Engineer: The target is acyl carrier protein from Burkholderiales, and the site mixes greasy valines and methionines with acidic and basic side chains. How does a minibinder cover the nonpolar surface while accommodating the charges?

The target sequence is: MSIPAQGLLADTRNQVHDVITTIMPSLPRAQIDDGRHLKDIGADSVDRVEIIMLLRERMGLSAPMSLFGDVPDIAGLVTLLARLRQEAA

The starting binder, 67 residues long, is: PSPEELEDYVRQQALRLIKEIDPGGTLSLEDVERLVQYFMSLKNNGVPEEEAARKLEEKAEELLRRQ

Structure prediction before any mutation:
Amino acid sequence: MSIPAQGLLADTRNQVHDVITTIMPSLPRAQIDDGRHLKDIGADSVDRVEIIMLLRERMGLSAPMSLFGDVPDIAGLVTLLARLRQEAA
Amino acid sequence: PSPEELEDYVRQQALRLIKEIDPGGTLSLEDVERLVQYFMSLKNNGVPEEEAARKLEEKAEELLRRQ
Repeated sequence: MSIPAQGLLADTRNQVHDVITTIMPSLPRAQIDDGRHLKDIGADSVDRVEIIMLLRERMGLSAPMSLFGDVPDIAGLVTLLARLRQEAA
Repeated sequence: PSPEELEDYVRQQALRLIKEIDPGGTLSLEDVERLVQYFMSLKNNGVPEEEAARKLEEKAEELLRRQ
């Protein structure tokens, strides 16, 4: 199992946080706990799809939505996206 | 507006309509994405907004019944 480069992880995390605050503007960025699932910070299923669709678009990824259904928390989302970005490079 | 901005507008329309149809958020991520893409396809093929919204609602209700 390969671990994405630290710079790629940090950039991916920043983009994930940017998109979350864009889609959920009432959620302060400081309140985003990567150890929580999106549903646990107040995202409904439509918010989750919108977040994931926008992230895939910004990162140029084509991974199917089904890949994201079992992601346990925001840290897992960041790791998955970073791995997908590394594989697409 | 750019083609990307227009696409974003249509996508946001679809998501707002889906929230109204499924306020409990019970549709799977995959089904929500399919509904968004369906609505965008209707709009890209020139379907008027009222008709596109009605078709989206019909499809979403069908998916909700299957759950």

Analyst: Every structure here is a computed model, and every effect on binding is predicted from those models rather than measured. Initially, binder L15 on helix 1 and L29 and V32 on helix 2 cover target V46 and V49. Around them, binder R11 pairs with target E57, K19 with target D44 and D47, and E33 with target R56. Each round alters the best design so far, the template.

Engineer: What comes of G25->S + K59->L?

Analyst: The prediction is essentially level, so the template stays. In the binder's loop, G25 has a backbone hydrogen bond to target S45, whereas serine only grazes target D44 and S45. Binder position 59, on helix 3, makes no lasting contact either way.

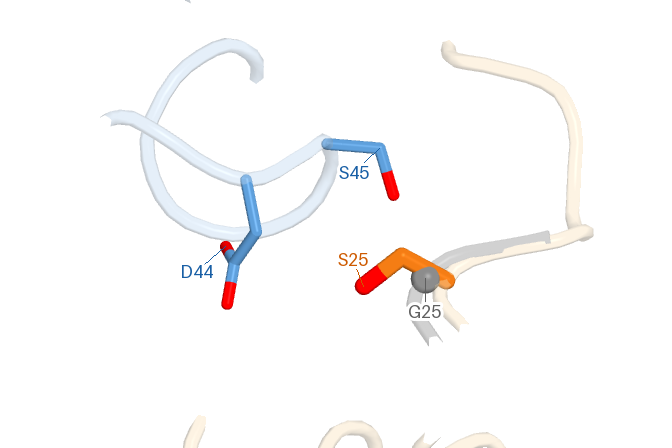
G25->S is shown near target D44 and S45, with the old side chain gray, the new one orange and target residues blue. In every panel, a dashed line is a polar contact in that particular model; the text goes by what most predictions agree on, which may be fewer bonds.

Engineer: And Q12->K + E57->R, on binder helices 1 and 3?

Analyst: Predicted affinity rises, and both changes enter the template. The hydrogen bond from Q12 to target E50 becomes a salt bridge from lysine. Binder position 57 stays off the interface, so the new charge pair is the likelier cause, though it is not tested alone.

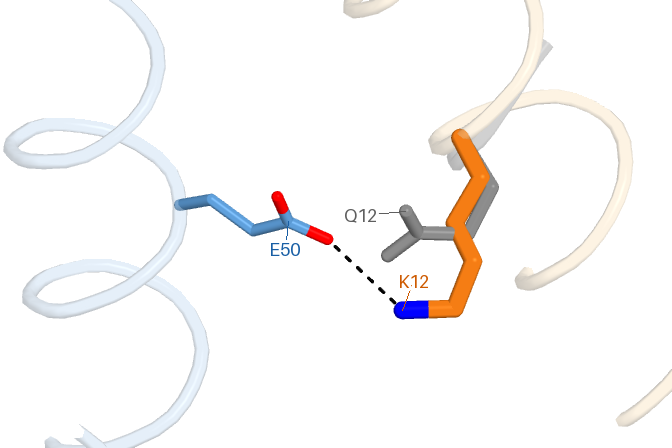
Q12->K is shown with target E50.

Engineer: How does E33->Y fare on helix 2?

Analyst: It comes out behind in the prediction. Tyrosine lies against target M53, R56 and M65 and hydrogen-bonds to R56, but the glutamate's salt bridge to that arginine disappears, and binder L29 loses target M65. The added packing apparently cannot repay those losses.

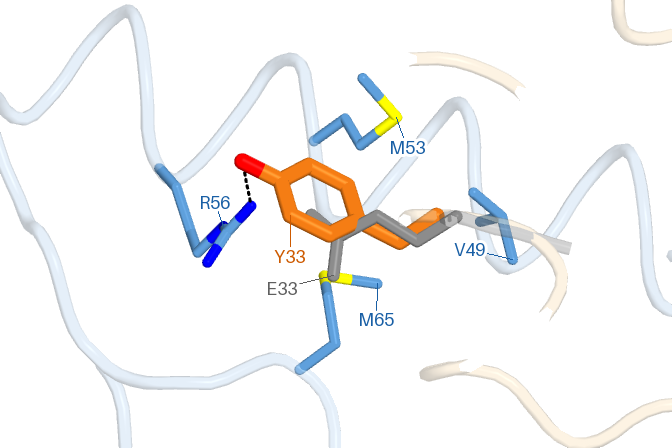
E33->Y is shown among target V49, M53, R56 and M65.

Engineer: What about G25->M in the loop?

Analyst: That is a predicted loss. Glycine only brushes target S45 in this template, while methionine rests on target S45 and V46. The contacts do not explain the result.

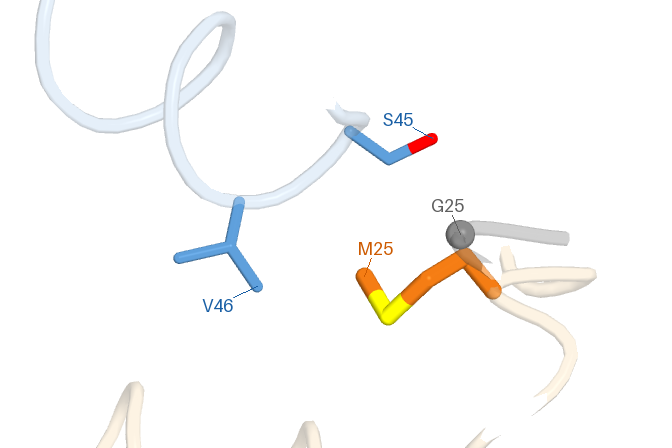
G25->M appears beside target S45 and V46.

Engineer: What does V32->I do on helix 2?

Analyst: The modelled interface improves greatly, and this becomes the template. Isoleucine keeps valine's contact with target V49 and also reaches target S45, which binder L29 now meets too. One extra carbon probably fills a small gap while preserving the branching next to the backbone.

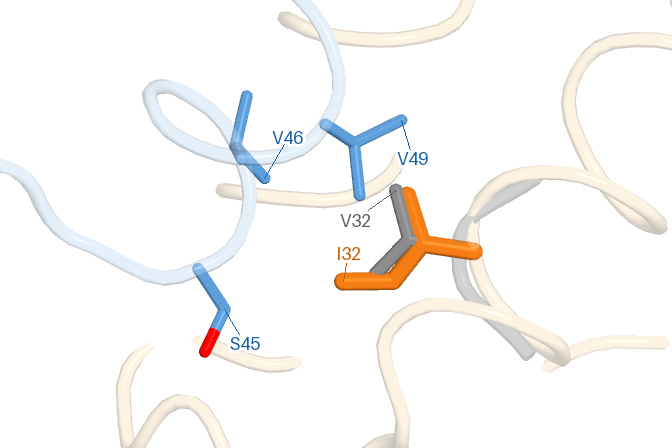
V32->I is drawn with target S45, V46 and V49.

Engineer: What follows from L15->D + I32->F?

Analyst: Predicted affinity falls sharply, and the binder has no reliable placement. In the template, L15 lies on target V46 and E50, and I32 on target S45 and V49. Aspartate would bring negative charge toward target E50, and phenylalanine may be too bulky, so either could be responsible.

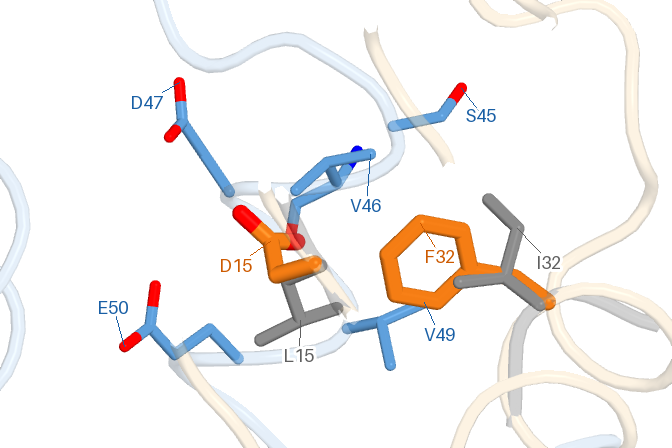
L15->D + I32->F is overlaid on the template's pose, with target S45, V46, D47, V49 and E50.

Engineer: And E30->Y, on helix 2?

Analyst: It is predicted to bind worse. Glutamate rests against target M65 and S66, while tyrosine merely skims M65. The ring seems poorly placed to use the nearby methionine.

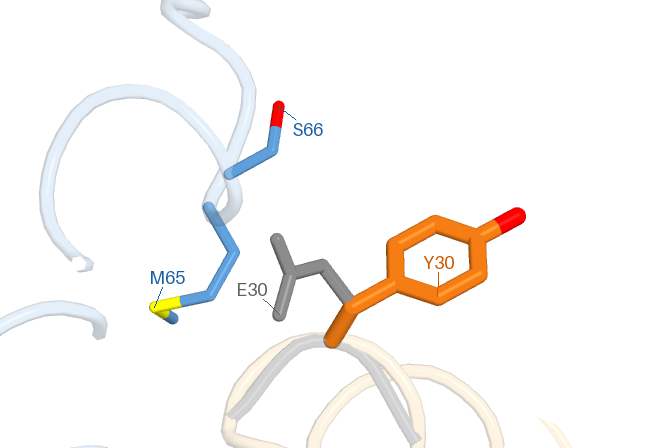
E30->Y is shown near target M65 and S66.

Engineer: Where does K12->M + L27->R land?

Analyst: Far behind in the prediction. Methionine gives up the salt bridge to target E50, while binder loop position 27 hardly reaches target S45 with either residue. Binder G25 regains its hydrogen bond to target S45, but E30 loses target M65, and binder D8 approaches the like-charged target E57. The missing salt bridge is a plausible cause, although the arginine may contribute.

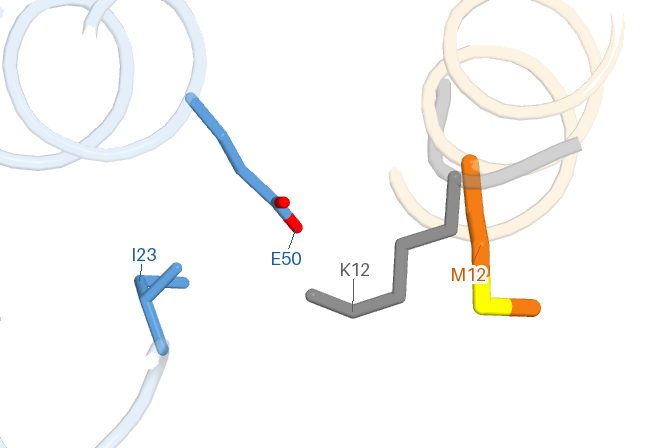
K12->M is drawn with target I23 and E50.

Engineer: How about R11->L + K43->R?

Analyst: This round gives a predicted gain, and both changes carry forward. In the template, R11 on helix 1 lies against target M53, and leucine keeps that contact. Binder position 43 on helix 2 has no stable partner, and E30 loosens from target M65. A nonpolar side chain may suit the methionine better than a charged one, but the pair shares the credit.

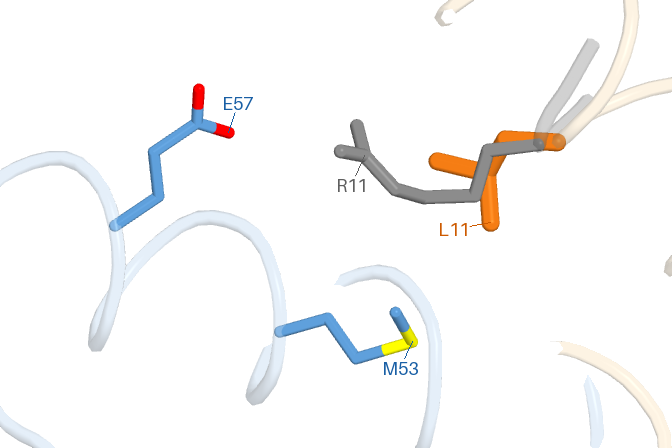
R11->L appears with target M53 and E57.

Engineer: What happens with E30->R + I32->L?

Analyst: The modelled interface deteriorates badly, leaving no dependable binding arrangement. Binder E30 has only a light touch on target M65 and S66, whereas I32 sits against target S45 and V49. Leucine's different branching may spoil that fit, though the charge reversal cannot be excluded.

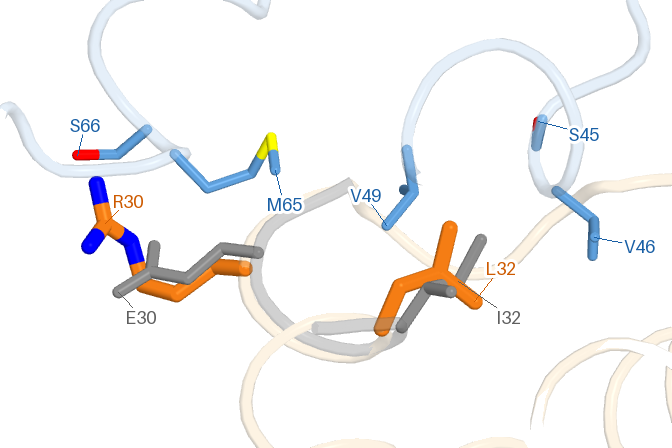
E30->R + I32->L is superimposed on the template's pose, with target S45, V46, V49, M65 and S66.

Engineer: And K12->R + I32->V?

Analyst: That brings a large predicted loss. Arginine keeps the positive charge but scarcely meets target E50, and valine holds target V49 while giving up S45. Binder V36 also loses target M53, although K19 gains a salt bridge to target D47. Returning to valine undoes a large predicted gain, so it probably explains at least part of the drop.

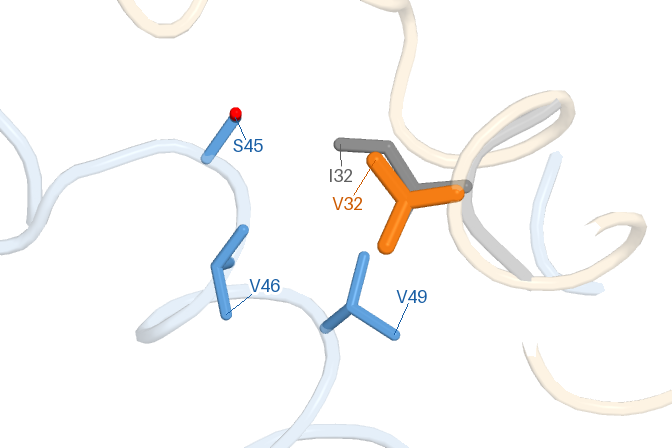
I32->V is shown with target S45, V46 and V49.

Engineer: What about I18->M + D22->E, in helix 1 and the loop?

Analyst: Predicted affinity falls. Methionine settles onto target V46, which isoleucine only grazes, and binder position 22 stays uninvolved. Binder K19 gains a salt bridge to target D47, and I32 picks up target V46. These added contacts leave the decline unexplained.

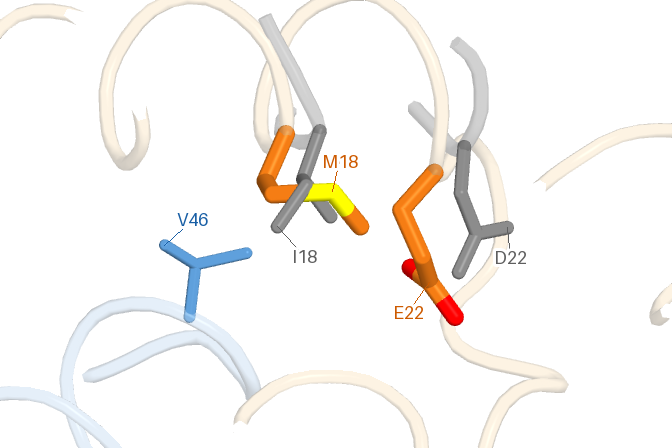
I18->M + D22->E is drawn with target V46.

Engineer: How does Q37->L do on helix 2?

Analyst: The prediction hardly moves, and the template is kept. Glutamine has no persistent contact, and leucine only just reaches target M53, probably burying too little surface to matter.

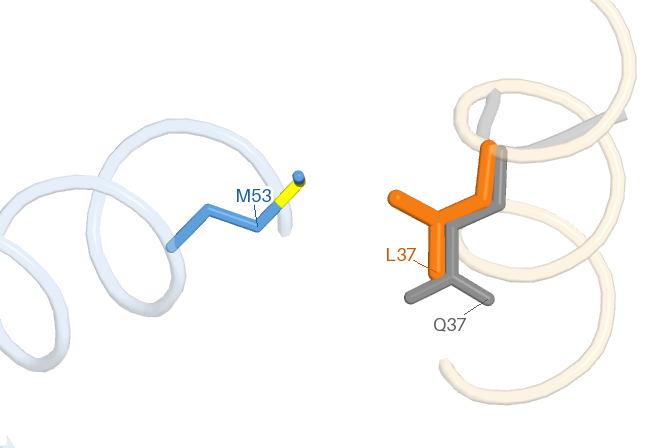
Q37->L appears near target M53.

Engineer: And E30->P + V36->A, on the same helix?

Analyst: It is about even in the prediction, so neither change is adopted. Proline sits more closely on target M65 and S66 than glutamate does, while alanine loses valine's contact with target M53. The effects may cancel, or both may be small.

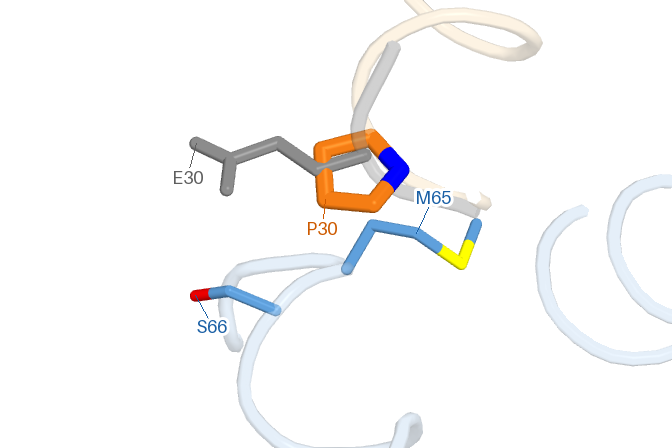
E30->P is shown beside target M65 and S66.

Engineer: What is the result of K19->V + L29->F?

Analyst: The variant is predicted to bind far worse, and its position on the target is uncertain. Binder K19 pairs with target D44 and leans on V46, and valine cannot supply that charge. Binder L29 nestles among target S45, R48, V49 and M65, where a rigid ring may not fit.

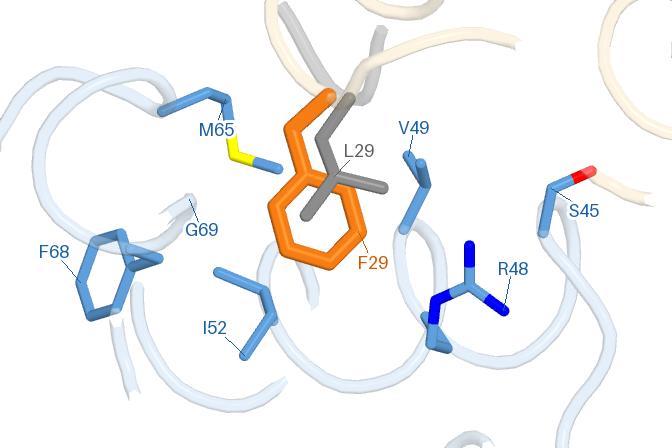
L29->F is drawn among target S45, R48, V49, I52, M65, F68 and G69.

Engineer: How does E30->Y + V36->L compare?

Analyst: It comes out far behind in the prediction. Tyrosine only skims target M65, and leucine meets target M53 as valine does. Binder L29 loses target S45, and binder E4 nears the like-charged target E57, suggesting a shift in seating. Tyrosine alone is unfavorable in an earlier template, so leucine's share is unclear.

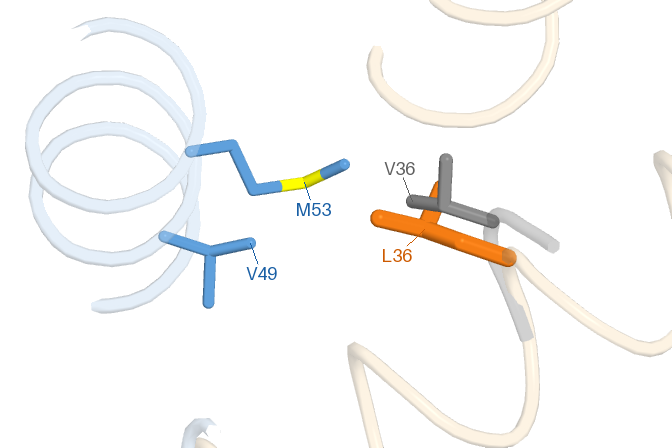
V36->L is shown with target V49 and M53.

Engineer: What of L15->Y + E33->L?

Analyst: Predicted affinity falls steeply, with no trustworthy pose. Tyrosine may crowd the spot where L15 meets target V46 and E50. Leucine could suit target M65, which E33 touches, but it cannot form the salt bridge to target R56.

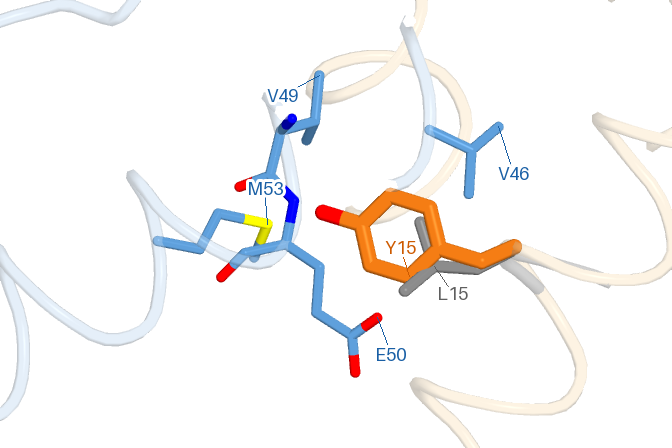
L15->Y is overlaid on the template's pose, with target V46, V49, E50 and M53.

Engineer: And L29->F + E33->Q?

Analyst: The modelled interface deteriorates severely, and no clear placement emerges. Glutamine keeps roughly the shape of E33 but lacks the charge that pairs with target R56. Both variants carrying F29 fare badly, which suggests the space by target V49 and M65 prefers leucine, but neither isolates that change.

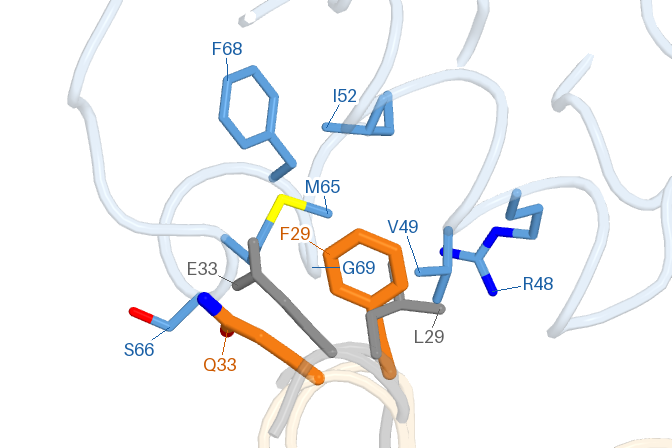
L29->F + E33->Q appears with target R48, V49, I52, M65, S66, F68 and G69.

Engineer: Which design is best overall?

Analyst: The one carrying R11->L + Q12->K + V32->I + K43->R + E57->R. It is predicted to bind far better than the start, and its interface is modelled with confidence.

Its sequence is: PSPEELEDYVLKQALRLIKEIDPGGTLSLEDIERLVQYFMSLRNNGVPEEEAARKLREKAEELLRRQ

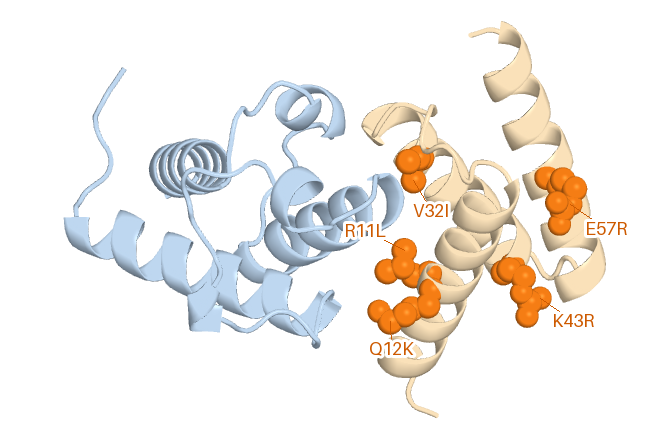
The whole final complex is shown with the target pale blue, the binder pale orange and the side chains that differ from the start as orange spheres.

Engineer: So what does this target want from a binder?

Analyst: The predictions favor a closely fitted aliphatic center spread over two helices. Binder I32, against target S45 and V49, has the clearest support from a single change. Beside it, L15 covers target V46, L29 fits between target S45, R48, V49 and M65, and binder L11 and V36 meet target M53. Around that center they favor complementary charges: binder K12 for target E50, K19 for target D44 and E33 for target R56.

They disfavor giving up those salt bridges, placing tyrosine at binder positions 30 or 33, or putting methionine at 25. Aromatic rings at binder positions 15, 29 and 32 also look risky, though that evidence comes only from paired changes. Extra contact alone does not ensure a predicted gain, and matching shape and charge appears to matter more.